# Designing a minibinder against a Posidoniimonas four-helix bundle protein

This site on a four-helix bundle protein from Posidoniimonas combines exposed aromatic and aliphatic side chains with a border rich in arginine. A binder has to cover the nonpolar patch while accommodating the positive charges around it.

Target sequence: MANSSKGYRRLDAWQSSMKLVGAVREISRTLPDDDRKKLTKRMQRISATVPRTLARGFGRGGKEYRQYVLDARESLSELESQMQAAVRLGYLRADQASAAGRSARDTASRLNCLAMSLELS

Starting minibinder, 79 residues: SEQEKNKLLSALLEKVFDLADEFVAENVKEAKKKIKKEMAGEDEKEVEKEIDKEEDKIEDEALPMVFTISMALFKLFDQ

A model of the two together, with the target as the first chain:
Amino acid sequence: MANSSKGYRRLDAWQSSMKLVGAVREISRTLPDDDRKKLTKRMQRISATVPRTLARGFGRGGKEYRQYVLDARESLSELESQMQAAVRLGYLRADQASAAGRSARDTASRLNCLAMSLELS
Amino acid sequence: SEQEKNKLLSALLEKVFDLADEFVAENVKEAKKKIKKEMAGEDEKEVEKEIDKEEDKIEDEALPMVFTISMALFKLFDQ
């Protein structure tokens, strides 16, 4: 019961995080080269740490696995902060970041659910 | 065992990311050499723009590879 629930949630979280990587990369295609180089490279690196951190956690048990999920959540929060700052400062229009923003919120929800399920098991 | 399967999945997924990083790094390195030779004497900003274009192209090729291989691994280990 608990193991099948965790397996289901870990795939959902990982898939969502990979879609997020793609969505963040799509932002770079909408920017001038100058802005793209400075702004999107950092966002792309941060976004890629989410699925990488989850992958490292898959081989762990109990509290260690949960900590990897929380670390991935922290990386996601940093990405959200970077995107929000970029929009606030005028480097991105809100519509240019909207798909990545929705994907980040979806990924955050799935990571929170996964972390909760690991705490209870 | 389930723990052994999870450790193997974790290791293989990490390897997929590492291989993609190596693919990008090697191809970007070669592209930089080629562009700098072909554009010798050109404005440094124009050379950098061309390098950035090629970096993006190489990175765009790597991302679907990571996604496709990773999903195949999950399918194999989720059985």

The binder's helix 1 lies mainly along target residues Pro51 to Gly59, while helix 2 crosses target Leu11, Trp14, Met18 and Val21 and reaches Arg25 and Arg29. All structures and outcomes are computed, not measured, with each effect resting on a score for the predicted interface. Each candidate is made from, and compared with, the best design so far, called the working design.

## 1. L9I/L13Y/D21N/S70I

L9I/L13Y/D21N/S70I is strongly disfavored by the calculation. In the starting binder, Leu13 rests on target Ala55 and Phe58, Asp21 pairs with Arg52, and Ser70 meets Trp14, while Leu9 is peripheral. The candidate cannot be placed reliably, so crowding at the nonpolar patch and a lost charge pair are only possible explanations.

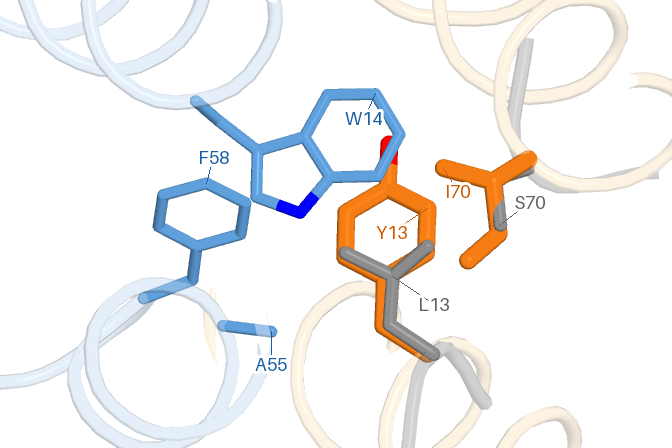
L13Y and S70I, with old side chains in gray, new ones in orange, and target Trp14, Ala55 and Phe58 in blue. Throughout, dashed lines are the polar contacts of just the one model drawn; some don't hold up in repeat predictions, and the text doesn't count them.

## 2. S10R/F17L/E59G/F74A

S10R/F17L/E59G/F74A is a much poorer predicted binder, with no dependable binding geometry. It removes the rings of binder Phe17, which covers target Pro51 and Arg52, and Phe74, which covers Leu11, Trp14 and Phe58. It also replaces Ser10, hydrogen-bonded to the target's Ala55 backbone, and puts a helix-weakening glycine at position 59. Any of these could contribute.

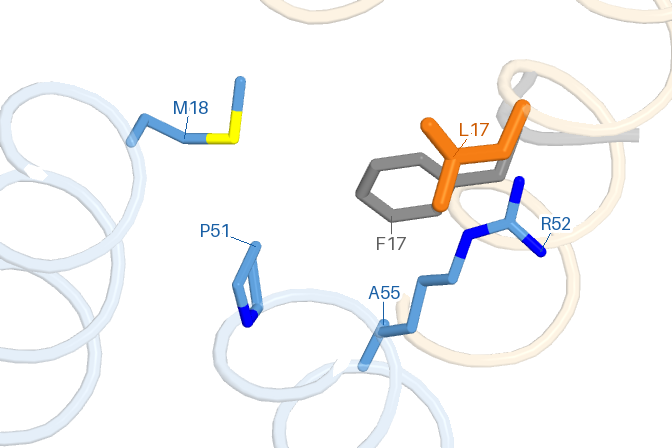
F17L, overlaid on the working design's pose, beside target Pro51 and Arg52.

## 3. E48S/L63M

E48S/L63M leaves the score essentially unchanged and is not kept. Binder position 48 has no persistent target contact with either side chain. Met63 extends the leucine's contact with target Val21 to Gly22 and Arg25, and binder Val66 gains Met18, but the wider coverage brings no evident benefit.

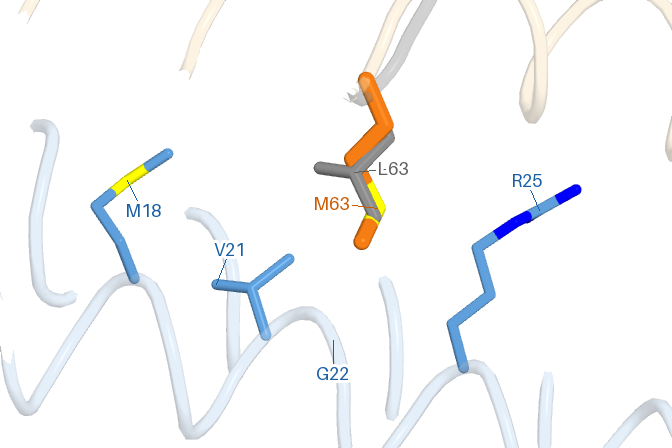
L63M with target Val21, Gly22 and Arg25.

## 4. E59I/P64A

The calculation favors E59I/P64A, which becomes the working design. Binder Glu59 forms salt bridges with target Arg25 and Lys41, whereas Ile59 simply lies against Arg25. Binder Asp56 also loses Lys41, and Met71 loses Trp14. Position 64 makes no lasting target contact, but replacing proline with alanine may regularize helix 2. Either substitution could be responsible, and the Lys41 salt bridges appear dispensable.

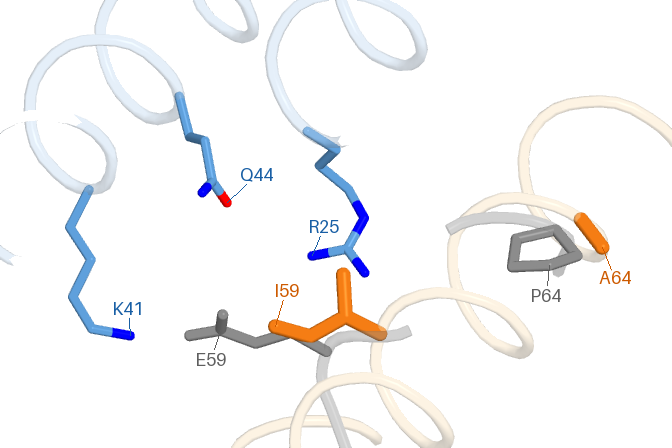
E59I and P64A with target Arg25, Lys41 and Gln44.

## 5. K5I/N6R/L13M/F74L

K5I/N6R/L13M/F74L is expected to reduce affinity sharply. Binder Asn6 hydrogen-bonds to target Arg10, and Arg6 instead brings a like charge close to it. Met13 touches target Trp14 and Ala55 but gives up Phe58. Leu74 keeps the phenylalanine's partners with a smaller side chain, and position 5 stays off the interface. Repulsion and weaker packing are both plausible causes.

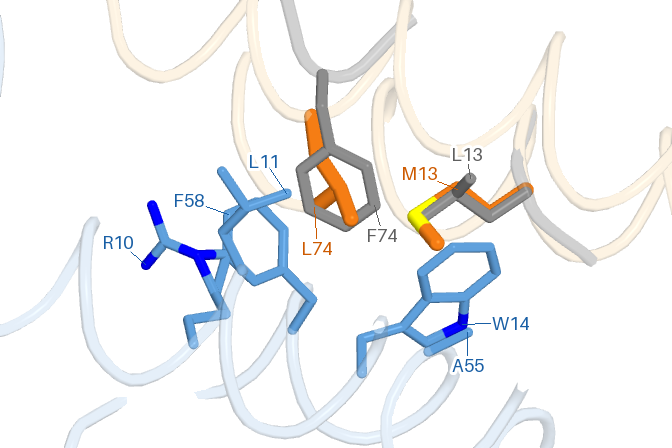
F74L and L13M among target Leu11, Trp14, Ala55 and Phe58.

## 6. D60Q/S70L

By the score, D60Q/S70L is far inferior, and its placement is uncertain. Binder Asp60 bridges target Arg25 and Arg29, an ionic pairing that neutral glutamine cannot reproduce. Leucine may also be too bulky for the space that binder Ser70 occupies against target Trp14.

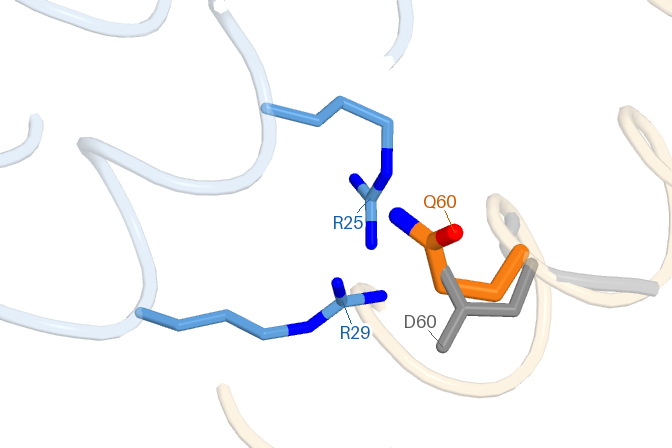
D60Q, overlaid on the working design's pose, with target Arg25 and Arg29.

## 7. L63V/F67K

L63V/F67K is a better predicted binder, and both substitutions are carried forward. Binder Val63 keeps target Val21 but releases Arg25. Phe67 only grazes target Trp14 and Met18, whereas Lys67 settles against Met18, presumably through its aliphatic stem.

Elsewhere, target Trp14 gains packing from binder Leu13 and Phe17 and a hydrogen bond from Ser70, although binder Ser10 loses a hydrogen bond to the Arg56 backbone. Less bulk on helix 2 may let both helices close around the tryptophan.

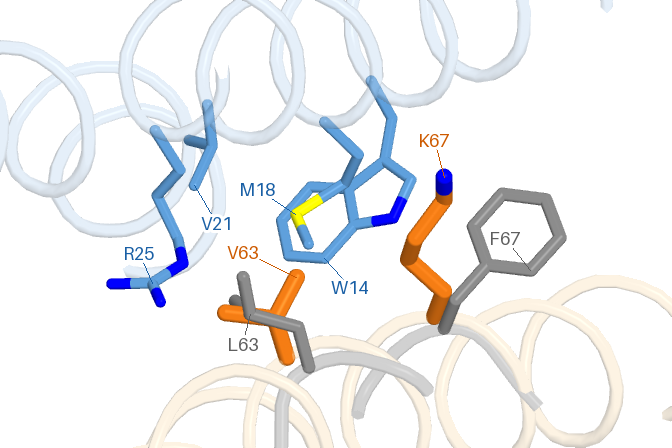
L63V and F67K with target Trp14, Met18, Val21 and Arg25.

## 8. N6F/K7S/D56N/V66L

The calculation heavily disfavors N6F/K7S/D56N/V66L and yields no trustworthy complex. In the working design, Asn6 hydrogen-bonds to target Arg10, Lys7 touches Gly59, Asp56 pairs with Arg25, and Val66 meets Met18. Losing polar partners for two widely separated arginines may explain the result.

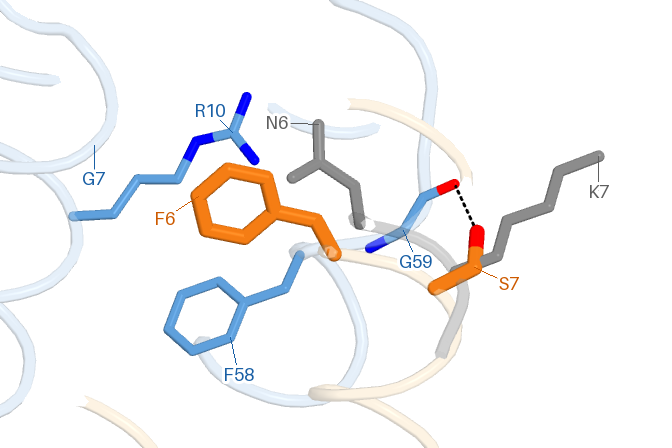
N6F and K7S near target Arg10, Phe58 and Gly59.

## 9. S10H/F74V

A large drop in affinity is expected for S10H/F74V, whose binding mode is unresolved. Binder Ser10 fits against target Phe58 and the Ala55 backbone, where an imidazole may lack room. Valine probably cannot span target Arg10, Leu11, Trp14 and Phe58 as binder Phe74 does.

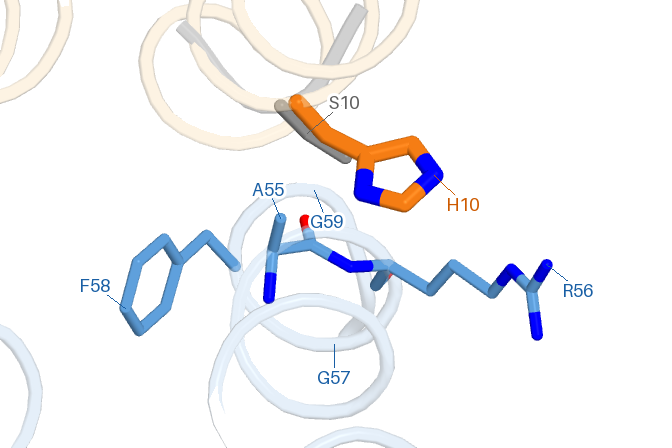
S10H, overlaid on the working design's pose, beside target Ala55 to Gly59.

## 10. L13I/E14G/F17M/V66L

L13I/E14G/F17M/V66L scores as far inferior and has no reliable pose. It reshapes binder Leu13 and Phe17, both against target Trp14, and enlarges Val66 beside Met18. Glycine also removes the charge that pairs binder Glu14 with target Arg56 and may loosen helix 1. These effects cannot be separated.

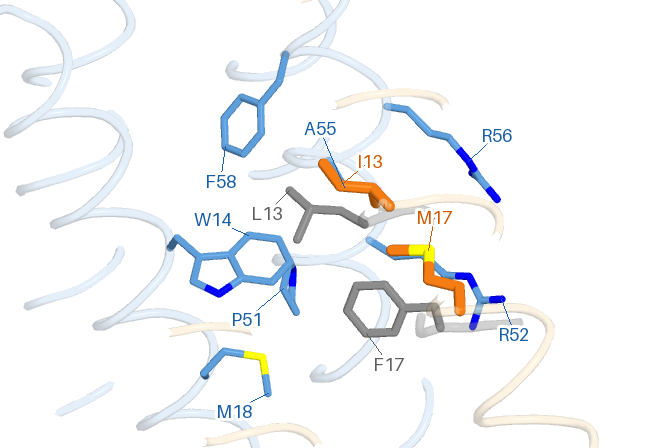
F17M and L13I, overlaid on the working design's pose, with target Trp14, Pro51, Arg52 and Phe58.

## 11. S10Q/F17Y

S10Q/F17Y makes a much poorer predicted binder. Gln10 touches target Arg56, Phe58 and Gly59 but lacks the serine's hydrogen bond to Ala55. Tyr17 hydrogen-bonds to target Trp14 and keeps Arg52, yet leaves Pro51. Binder Leu13 also loses Trp14, Val66 loses Met18, and Glu14 loses its Arg56 salt bridge, suggesting that the larger side chains unseat the binder.

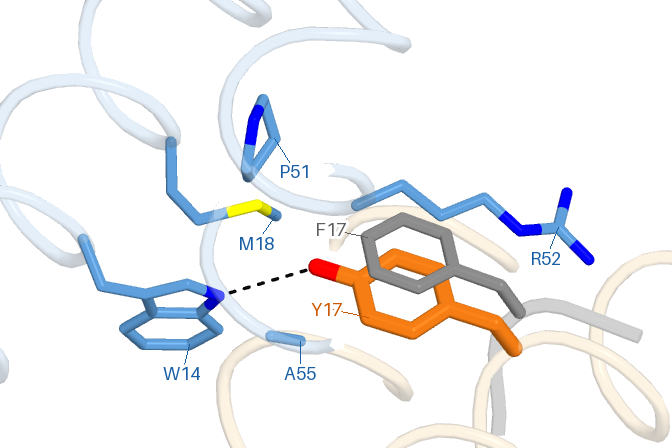
F17Y with target Trp14, Pro51 and Arg52.

## 12. E14Q/K15R/V16T/F77L

E14Q/K15R/V16T/F77L is expected to enhance affinity and becomes the working design. Binder Gln14 gives up the salt bridge to target Arg56 but still lies against that residue and adds Ala55. Positions 15, 16 and 77 have no stable target contact before or after, and binder Phe74 loses Arg10. The contacts do not clearly explain the gain.

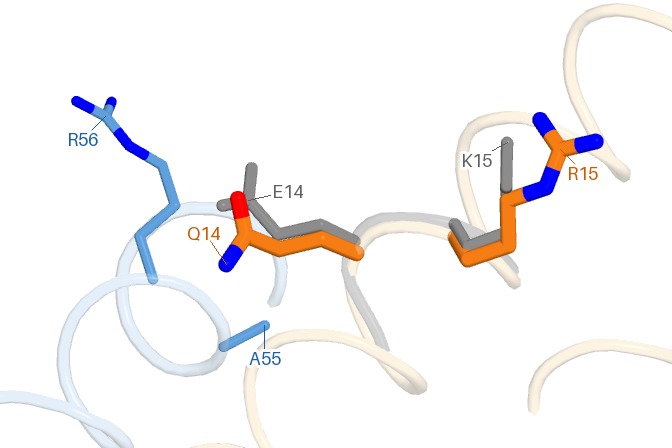
E14Q and K15R with target Ala55 and Arg56.

## 13. F17Y/D56N/D60Y/S70I

F17Y/D56N/D60Y/S70I is strongly disfavored, and the calculation finds no convincing arrangement. Binder Asp56 and Asp60 both pair with target Arg25, and Asp60 also with Arg29, so neutralizing them probably leaves this basic patch uncompensated. Larger side chains at binder positions 17 and 70 may also crowd target Trp14.

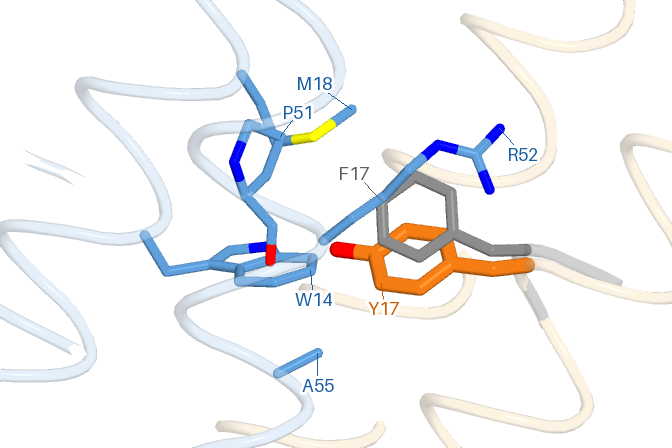
F17Y, overlaid on the working design's pose, near target Trp14, Pro51 and Arg52.

## 14. Q3D/F17D

Predicted binding is far poorer for Q3D/F17D, with no well-defined complex. Binder Gln3 only brushes target Gly59 and Arg60, whereas Phe17 nestles among Trp14, Pro51 and Arg52. Exchanging that ring for a short carboxylate is the likelier cause, despite the nearby arginine.

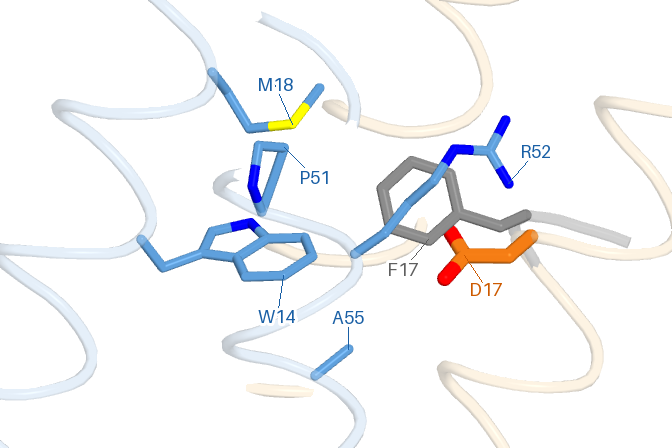
F17D, overlaid on the working design's pose, with target Trp14, Pro51 and Arg52.

## 15. S10N/F17H

S10N/F17H is greatly inferior by the score and cannot be positioned with confidence. Histidine keeps a ring at binder position 17 but may be too polar for target Trp14 and Pro51. Asparagine can form hydrogen bonds, though perhaps not with the geometry of binder Ser10 at the target's Ala55 backbone.

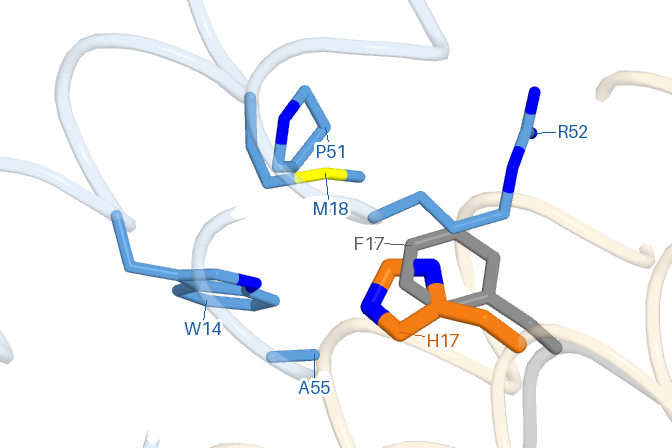
F17H beside target Trp14, Pro51 and Arg52.

## 16. V63I/D78E

The calculation is about neutral toward V63I/D78E, so the working design stands. Binder Ile63 retains target Val21 and adds Arg25. Glu78 loses the aspartate's salt bridge to target Arg10 and merely skims Leu11. The two effects may cancel, or both may be small.

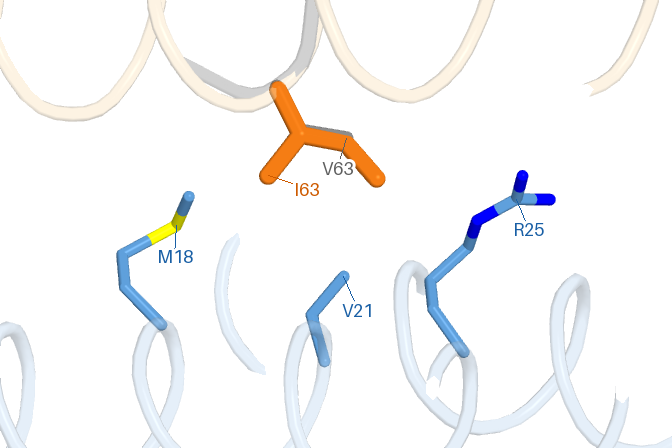
V63I with target Met18, Val21 and Arg25.

## 17. L9M/D21Q

L9M/D21Q is expected to reduce affinity greatly. Binder Met9, like leucine, hardly reaches target Arg10 and Phe58. The clearer change is that Gln21 loses the aspartate's salt bridge to target Arg52. Binder Asp18 pairs with Arg52 instead, apparently without making up the loss, which suggests that the acid's placement matters.

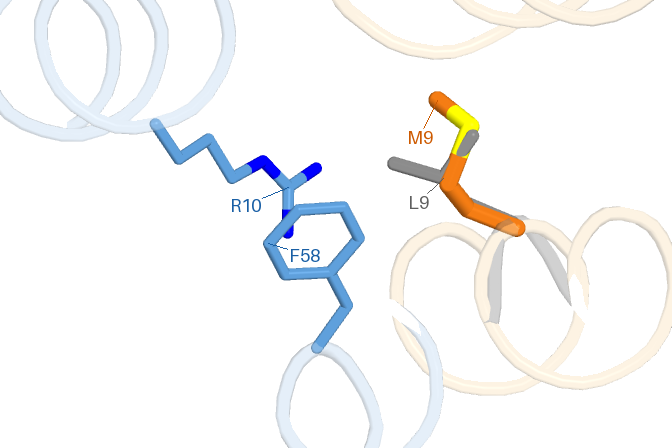
L9M near target Arg10 and Phe58.

## 18. F17M/K67F

The calculation strongly disfavors F17M/K67F. Binder Met17 still meets target Trp14, Pro51 and Arg52, and Phe67 still meets Met18. Binder Asp18 and Phe74 even gain Arg52 and Arg10, respectively, so the contacts do not account for the decline. Flexible methionine may fit less well than a flat ring, or restoring Phe67 may undo some of candidate 7's gain.

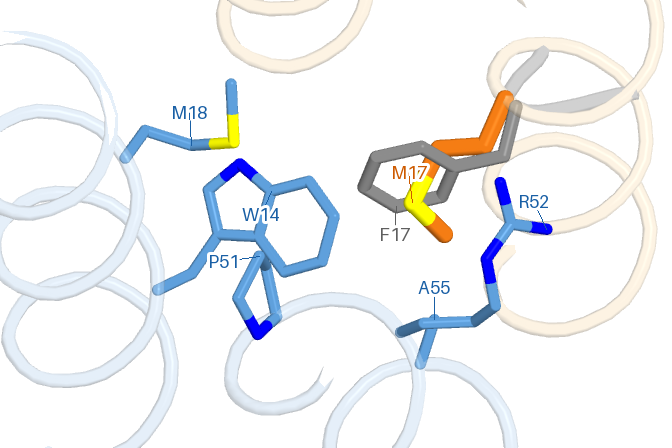
F17M with target Trp14, Met18, Pro51 and Arg52.

## The resulting design and the target's preferences

The best design overall is candidate 12, which carries E14Q/K15R/V16T/E59I/L63V/P64A/F67K/F77L. It is a far better predicted binder than the start, and its interface is modelled with confidence.

Final sequence: SEQEKNKLLSALLQRTFDLADEFVAENVKEAKKKIKKEMAGEDEKEVEKEIDKEEDKIIDEAVAMVKTISMALFKLLDQ

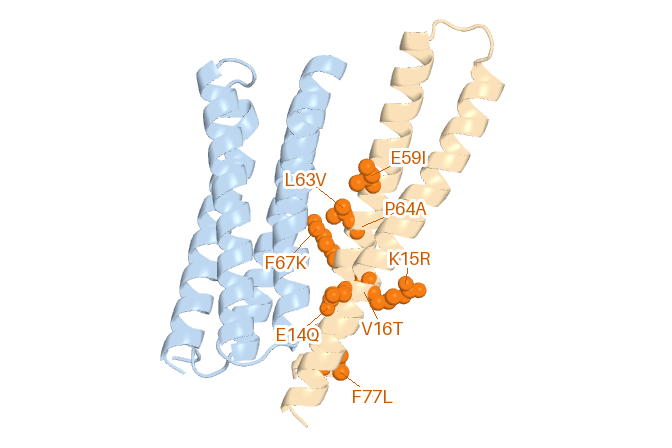
The final complex, with the target pale blue, the binder pale orange and side chains that differ from the start as orange spheres.

The predictions favor a binder that surrounds target Trp14 and its nonpolar neighbors with leucine at position 13 and phenylalanine at 17 and 74. Beside these, they favor small serines at 10 and 70, hydrogen-bonded to the target's Ala55 backbone and Trp14, respectively. At the border, binder Asp21 pairs with target Arg52, Asp56 with Arg25, and Asp60 with Arg25 and Arg29, while Asn6 hydrogen-bonds to Arg10.

Not every salt bridge appears necessary, since the favored design has neutral Gln14 and Ile59. Along helix 2, it also has alanine in place of Pro64, a compact aliphatic residue at 63 against target Val21, and lysine at 67 against Met18.

The predictions argue against enlarging either serine, replacing Phe17 or Phe74, neutralizing Asp21, Asp56 or Asp60, or placing a positive charge beside target Arg10. Because every candidate combines substitutions, each of these single-position preferences remains an inference.